A tryptophan on a loop, just ahead of a cysteine and a proline, is the most distinctive residue of this site on a glutaredoxin domain-containing protein from Bacteroidota. The binder set against it was a helical minibinder of 90 residues.

Target sequence: MAESNKLKIFGTGWCPKSAILANHLQAEWIDFEFLNVETDAQAEQTVRNLYQGELKFPTVMFEEKHLKNPTILELNKFLKENNIDE

Starting binder: SRAMLALLSGKARTVAAYLQNGEPEKAMEVIEEGLRDAKSLRAFRSFASQVIPAFVNALKTIKDPKIRAAIRDVVDRFYEKMQRWWLRNR

Structure prediction before any mutation:
């Protein structure tokens, strides 16, 4: 439970949407883990399990909840709803 | 090919310049050229990784809401083309 509570971004190094989300979290001093779906088979499978086999990224995950390709506004709402914004 | 990587690096610098000048549509034209020129996954990754900081920096520095909206639209179009290229060429 506690080990799985970290905010995660599933993305790639060449995806501009992934980079914008990660930069936003860094600028807001929010701790997160970046998981590369191109190079990490477990990360790829986790995302495919969310979307009936399809690889959709970026995906933001916290506990049992996820967002598909969110805007900054949607990400901020998700952070607030999950009390992540310190 | 080192010549290809150098060409794409030059295009990435041109993209950054257009974005900082508030000309995101021109930046997108250069991005499309770079994607047509990328003949390998290595070249694609190299080009993309250099263009992405240009978008991040432009969104940090430019405050004009009309220009920011245009940059975000270009980010969405860039994302779609990158994803399509990668799926087609992986």
């Amino acid at each position: 439970m506690a080990e799985s509570n970290k905010l995660k971004i599933f993305g790639t190094g060449w995806c501009p949407k992934s980079a914008i989300l990660a930069n936003h979290l860094q600028a807001e001093w929010i701790d997160f883990e970046f998981l590369n779906v191109e190079t990490d088979a477990q990360a790829e499978q986790t995302v495919r399990n969310l979307y009936q086999g399809e690889l959709k990224f970026p995906t933001v995950m916290f506990e049992e909840k996820h967002l598909k390709n969110p805007t900054i506004l949607e990400l901020n709402k998700f952070l607030k709803e999950n009390n992540i914004d310190e | 090919s080192r010549a290809m990587l150098a060409l794409l690096s030059g295009k990435a610098r041109t993209v950054a310049a257009y974005l900082q000048n508030g000309e995101p549509e021109k930046a997108m034209e250069v991005i499309e050229e770079g994607l047509r020129d990328a003949k390998s996954l290595r070249a694609f990754r190299s080009f993309a990784s250099q263009v992405i900081p240009a978008f991040v920096n432009a969104l940090k520095t430019i405050k004009d809401p009309k220009i920011r909206a245009a940059i975000r639209d270009v980010v969405d179009r860039f994302y779609e083309k990158m994803q399509r290229w990668w799926l087609r060429n992986r």

All structures and outcomes here were computed, with each verdict resting on the score of a predicted interface and none on an experiment.

The starting binder met the target with its third and fourth helices. Its F44, A48, I52, M82 and W86 surrounded the tryptophan, target W14, while its V56, L59, V75 and F78 lay along the target helix bearing P16, I20 and N23. Salt bridges joined binder R45 to target E38 and binder D76 to target K17. In each round, a script made substitutions in the best design so far, and the variant was compared with that design.

## Round 1: I52→H

The substitution I52→H, in helix 3, was predicted to impair binding severely. Isoleucine had rested against target W14, C15 and P16, and with histidine the binder could no longer be placed with confidence. A rigid, polar ring probably fitted poorly so close to the target's loop, and the starting design was kept.

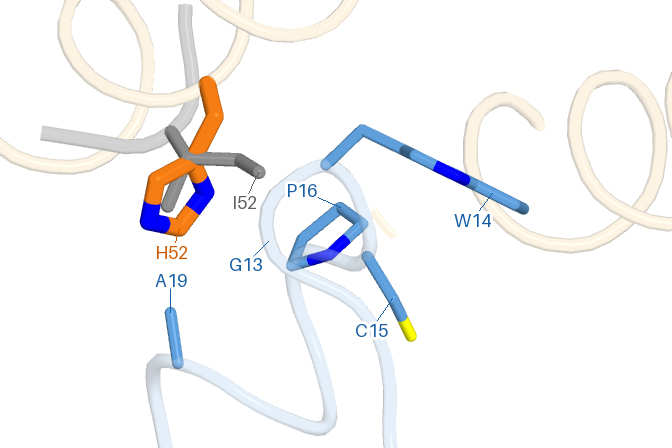
Binder I52→H beside target G13, W14, C15, P16 and A19, with the old side chain in gray, the new one in orange and target residues in blue. Here and below, any dashes link polar atoms that lie close in one sampled model; a bond that most other predictions lack is treated as absent in the text.

## Round 2: K60→Q

Further along helix 3, K60→Q was predicted to be harmless. Lysine and glutamine both only grazed target N23, so the positive charge seemed to contribute little. The substitution was not retained.

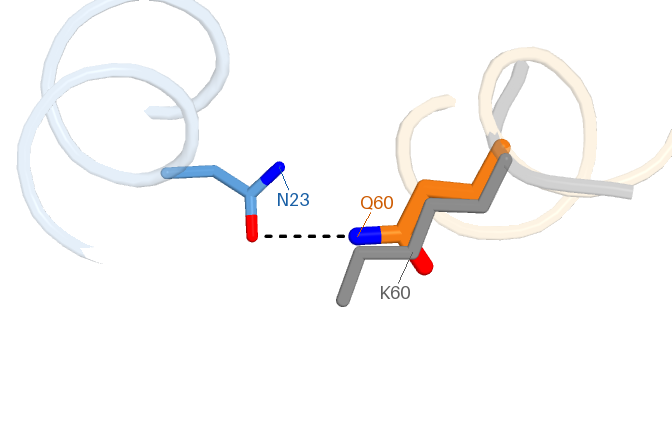
Binder K60→Q next to target N23.

## Round 3: R13→Q

With R13→Q in helix 1, the modelled interaction stayed about the same. This position lay outside the two contacting helices, and neither side chain touched the target consistently. The starting design remained in place.

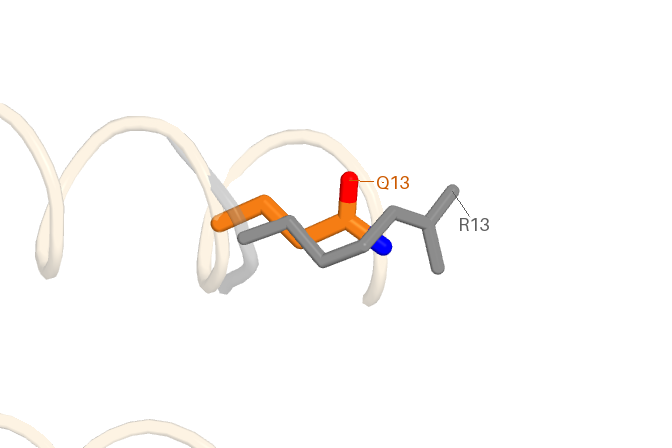
Binder R13→Q, with no target residue near enough to be drawn.

## Round 4: L41→K and V56→N

A variant carrying L41→K and V56→N, both in helix 3, was far inferior by the score and was dropped. Binder L41 had only brushed target E38, whereas V56 had sat against target N23, and the variant had no reliable bound arrangement. Making the closer contact polar was a plausible cause, but the two effects could not be separated.

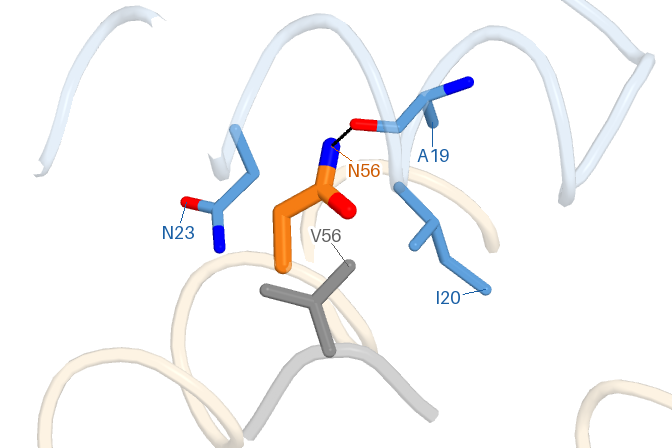
Binder V56→N near target A19, I20 and N23.

## Round 5: L59→V and W86→V

Combining L59→V in helix 3 with W86→V in helix 4 made the modelled interaction much weaker. The leucine had covered target I20. The tryptophan had spanned target W14, E38, L55 and F57 and formed a hydrogen bond to E38. Valine presumably lacked the reach for these contacts, though the variant's placement was too uncertain to show this. Both substitutions were discarded.

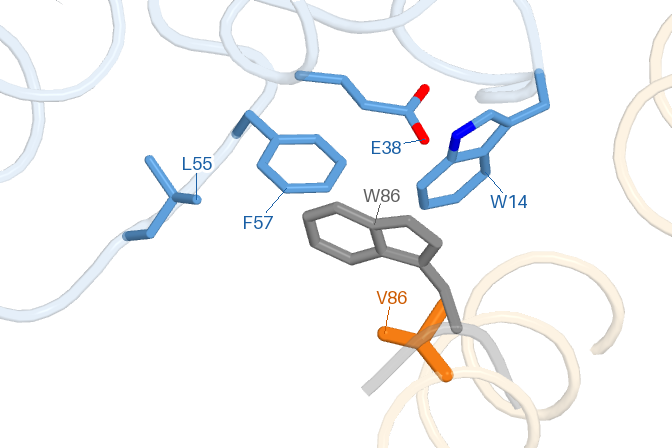
Binder W86→V among target W14, E38, L55 and F57, with the variant laid onto the earlier design's pose.

## Round 6: F78→Y

Adding a hydroxyl through F78→Y, in helix 4, left predicted binding essentially unchanged. Either ring lay against target P16, and the hydroxyl found no new partner on the target. The best design so far kept its phenylalanine.

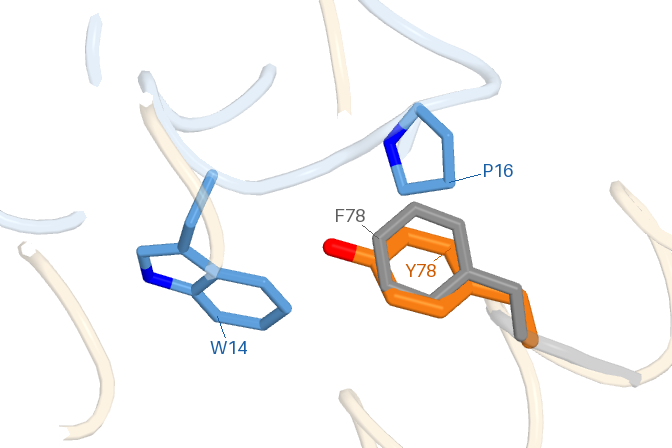
Binder F78→Y beside target W14 and P16.

## Round 7: I52→T

The variant with I52→T in helix 3 was predicted to bind much more tightly. Threonine gave up isoleucine's contact with target C15, stayed against W14 and P16, and added a hydrogen bond to the W14 backbone. Elsewhere, binder V56 gained contact with target A19, and binder M82 with target P16.

Threonine is branched like isoleucine but shorter, and its hydroxyl can pair with backbone groups that a loop leaves exposed. Given the result with histidine, the likely advantage was a small polar group in the proper position, since polarity alone had not helped. T52 was carried forward.

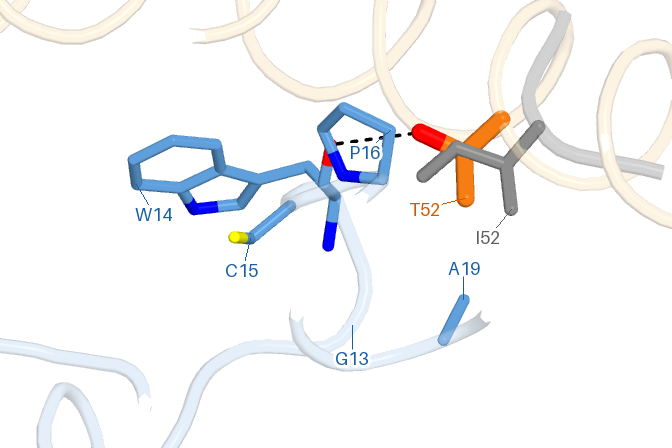
Binder I52→T with target G13, W14, C15, P16 and A19.

## Round 8: V56→A

Trimming a helix 3 side chain with V56→A was predicted to be very harmful. Valine had lain against target A19 and N23, while alanine lost A19 and scarcely reached N23. This single substitution suggested that valine's two extra carbons filled useful space against the target helix, and V56 stayed.

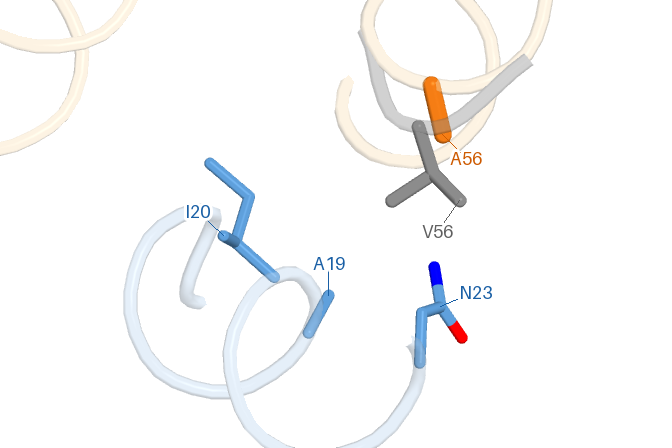
Binder V56→A facing target A19, I20 and N23.

## Round 9: D76→E and W86→K

Together, D76→E and W86→K in helix 4 were predicted to impair binding. Glutamate preserved both the packing and the salt bridge with target K17. Lysine, however, only skimmed target W14 and F57, losing tryptophan's contacts with L55 and E38, including the hydrogen bond.

Binder R90 was also no longer near the like charge of target R48, but any relief was insufficient. The contacts pointed to position 86 as the cause without isolating it, and neither substitution was kept.

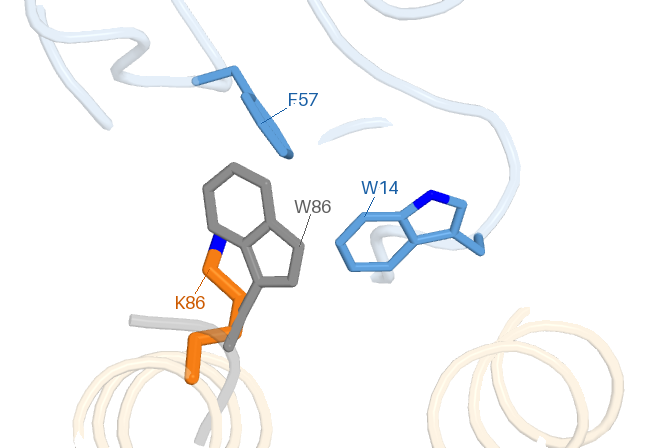
Binder W86→K near target W14 and F57, with the old binder laid onto the new pose.

## Round 10: V56→H and K60→L

The modelled interaction became much weaker when V56→H and K60→L were made in helix 3. Histidine held on to target N23 but lost A19, and leucine lacked even lysine's light touch on N23. Binder L59 and V75 both came away from target I20, although binder L87 gained target L55. The bulkier histidine may have pushed this end of the interface apart. The pair was set aside.

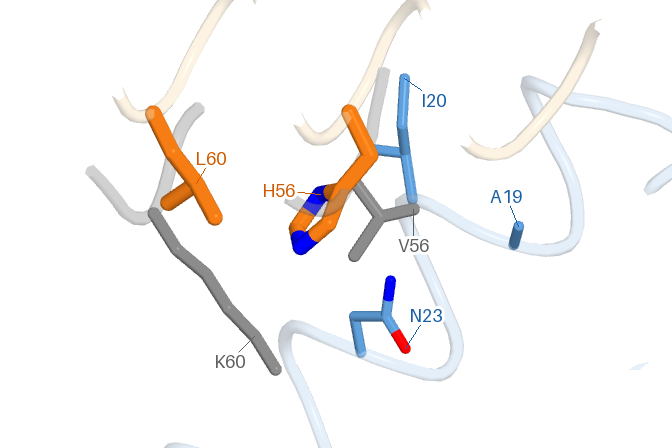
Binder V56→H and K60→L alongside target A19, I20 and N23.

## Round 11: R72→F and Y79→S

Two helix 4 substitutions, R72→F and Y79→S, gave a design that was superior by the score. Arginine had made no lasting contact, whereas phenylalanine settled against the target's I72, a natural hydrophobic partner. Tyrosine had touched target C15, K17, P58 and N69 and hydrogen-bonded to the F57 backbone. Serine exchanged all of that for a hydrogen bond to the backbone of target K17.

The gain could have come from the new hydrophobic contact, from a better fit of the small serine, or from both. The two were carried forward with T52.

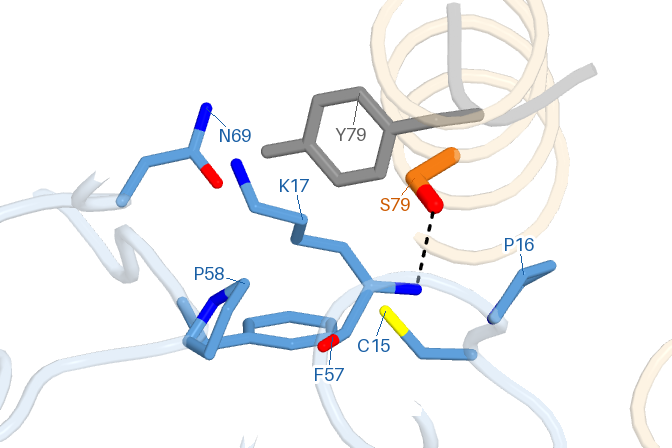
Binder Y79→S among target C15, P16, K17, F57, P58 and N69.

## Round 12: S49→M

In helix 3, S49→M made no appreciable difference to predicted binding. Serine had been at the limit of contact with target W14, and methionine reached both G13 and W14. The added packing may have been offset by the cost of ordering a flexible side chain. S49 was retained.

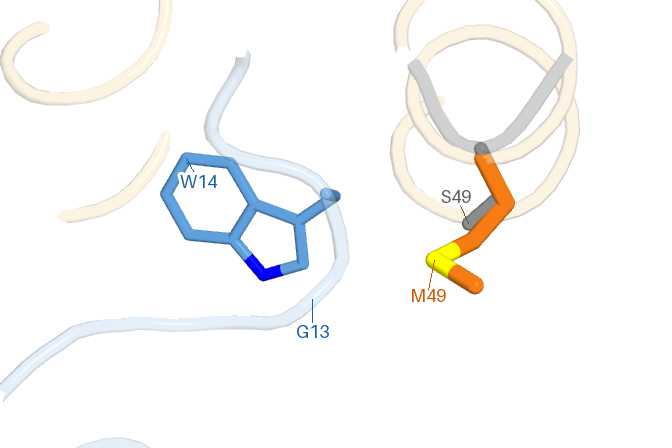
Binder S49→M beside target G13 and W14.

## Round 13: I67→T and F72→Y

The helix 4 pair I67→T and F72→Y was predicted to be harmless but was not adopted. Binder position 67 had no consistent target contact in either form, and tyrosine lay against target I72 as phenylalanine had.

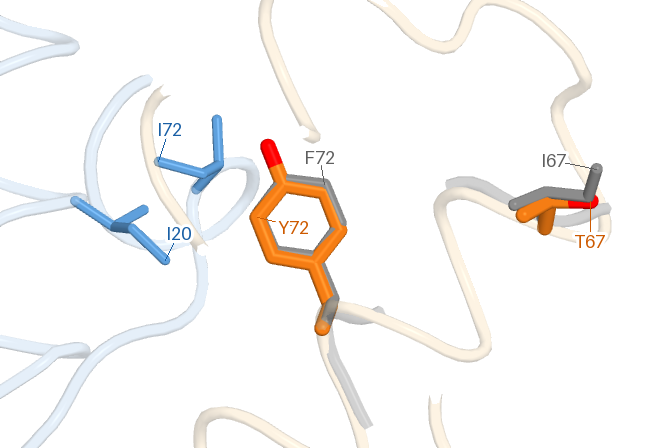
Binder F72→Y and I67→T, shown with target I20 and I72.

## Round 14: W86→Y

With W86→Y in helix 4, the design was predicted to bind more weakly. Tyrosine still met target W14 and E38, but it lost L55, F57 and the hydrogen bond to E38. Neighbouring binder L87 picked up target L55 without making good the loss. The smaller ring apparently could not reproduce the breadth or hydrogen-bond geometry of the indole, so W86 remained.

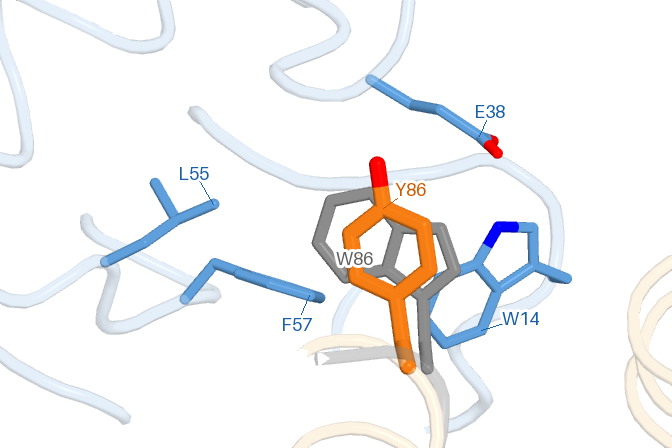
Binder W86→Y among target W14, E38, L55 and F57.

## Round 15: F78→E

Placing an acid in helix 4 through F78→E was predicted to improve binding greatly. Phenylalanine had rested on target P16, while glutamate made no sustained contact with the target, so the contacts did not explain the gain. Since phenylalanine and tyrosine had performed alike, removing a bulky ring may have eased the fit, or the negative charge may have complemented target K17 at a distance. E78 joined the best design so far.

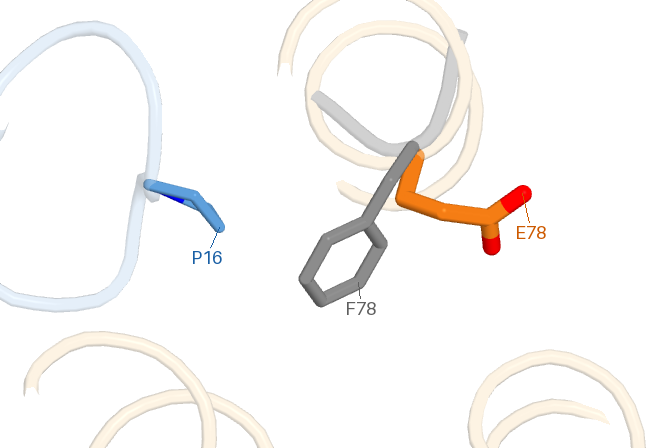
Binder F78→E near target P16.

## Round 16: F44→V and M82→D

Pairing F44→V in helix 3 with M82→D in helix 4 was predicted to be highly harmful. Phenylalanine had touched target W14, and methionine both W14 and P16, but neither replacement held a contact. Binder Q83 also lost target W14, and binder S79 traded its backbone hydrogen bond to target K17 for simple packing. Stripping hydrophobic cover from W14 was the likely cause, with each substitution's share unknown. Both were rejected.

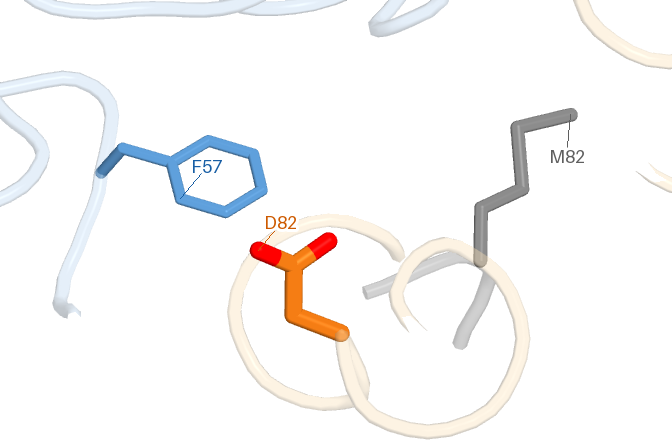
Binder M82→D with target F57, the old binder laid onto the new pose.

## Round 17: F72→Y

Made alone in helix 4, F72→Y was about level by the score. Both rings lay against target I72, which agreed with round 13 and suggested that the hydroxyl was tolerated but added nothing. F72 was kept.

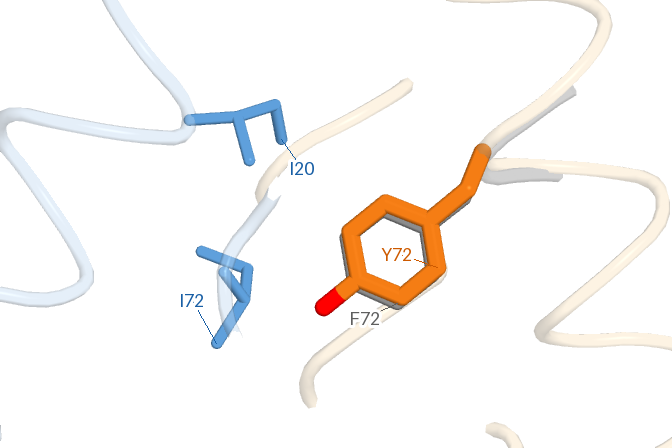
Binder F72→Y beside target I20 and I72.

## Round 18: W86→L

After W86→L in helix 4, the modelled interaction was far weaker. Leucine retained target W14 and E38 but lost L55, F57 and the hydrogen bond to E38, and binder Q83 parted from target W14. Hydrophobic character alone seemed unable to replace a broad ring with a hydrogen-bond donor, and the substitution was dropped.

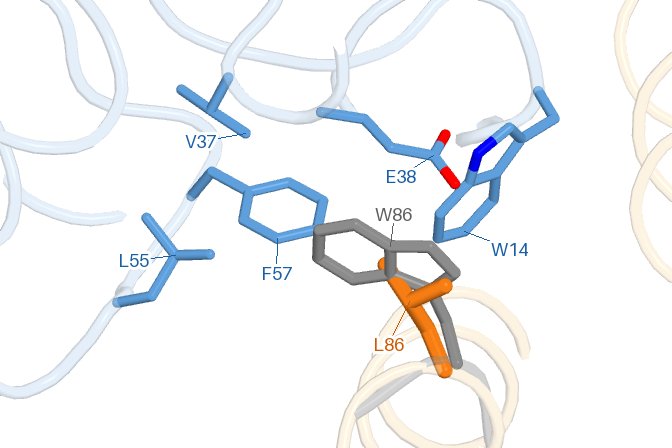
Binder W86→L among target W14, V37, E38, L55 and F57.

## The final design and what the target favored

The best design overall came from round 15 and carried I52→T, R72→F, F78→E and Y79→S. It was far superior to the start by the score, and its interface was predicted with confidence.

Final binder: SRAMLALLSGKARTVAAYLQNGEPEKAMEVIEEGLRDAKSLRAFRSFASQVTPAFVNALKTIKDPKIRAAIFDVVDRESEKMQRWWLRNR

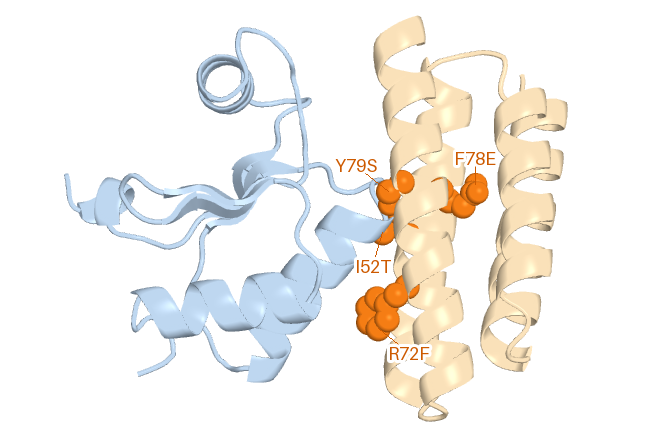
The whole final complex, with the target in pale blue, the binder in pale orange and the side chains that differ from the start as orange spheres.

The predictions favored a binder that enclosed target W14, here with F44, A48, M82, Q83 and W86. Tryptophan was the preferred side chain at binder position 86, where it also reached target L55 and F57 and hydrogen-bonded to E38. Close to the target's backbone, they favored a small hydroxyl-bearing residue, most clearly threonine at binder position 52. Binder S79 and Q83 made further backbone hydrogen bonds, to target K17 and F57, though neither was tested alone.

Along the target's helices, the preferred design placed a compact valine at binder position 56, L59 and V75 against target I20, and an aromatic ring at position 72, where phenylalanine and tyrosine served equally. Glutamate was favored over an aromatic ring at binder position 78, for reasons that stayed unclear. Binder R45, D76 and R90 formed salt bridges with target E38, K17 and E44, respectively, but their individual worth was untested.

The predictions argued against histidine at binder position 52, alanine at 56 and smaller replacements for W86. On the evidence of paired substitutions, they also disfavored polar side chains at 56 and the loss of the hydrophobic cover that binder F44 and M82 gave to target W14.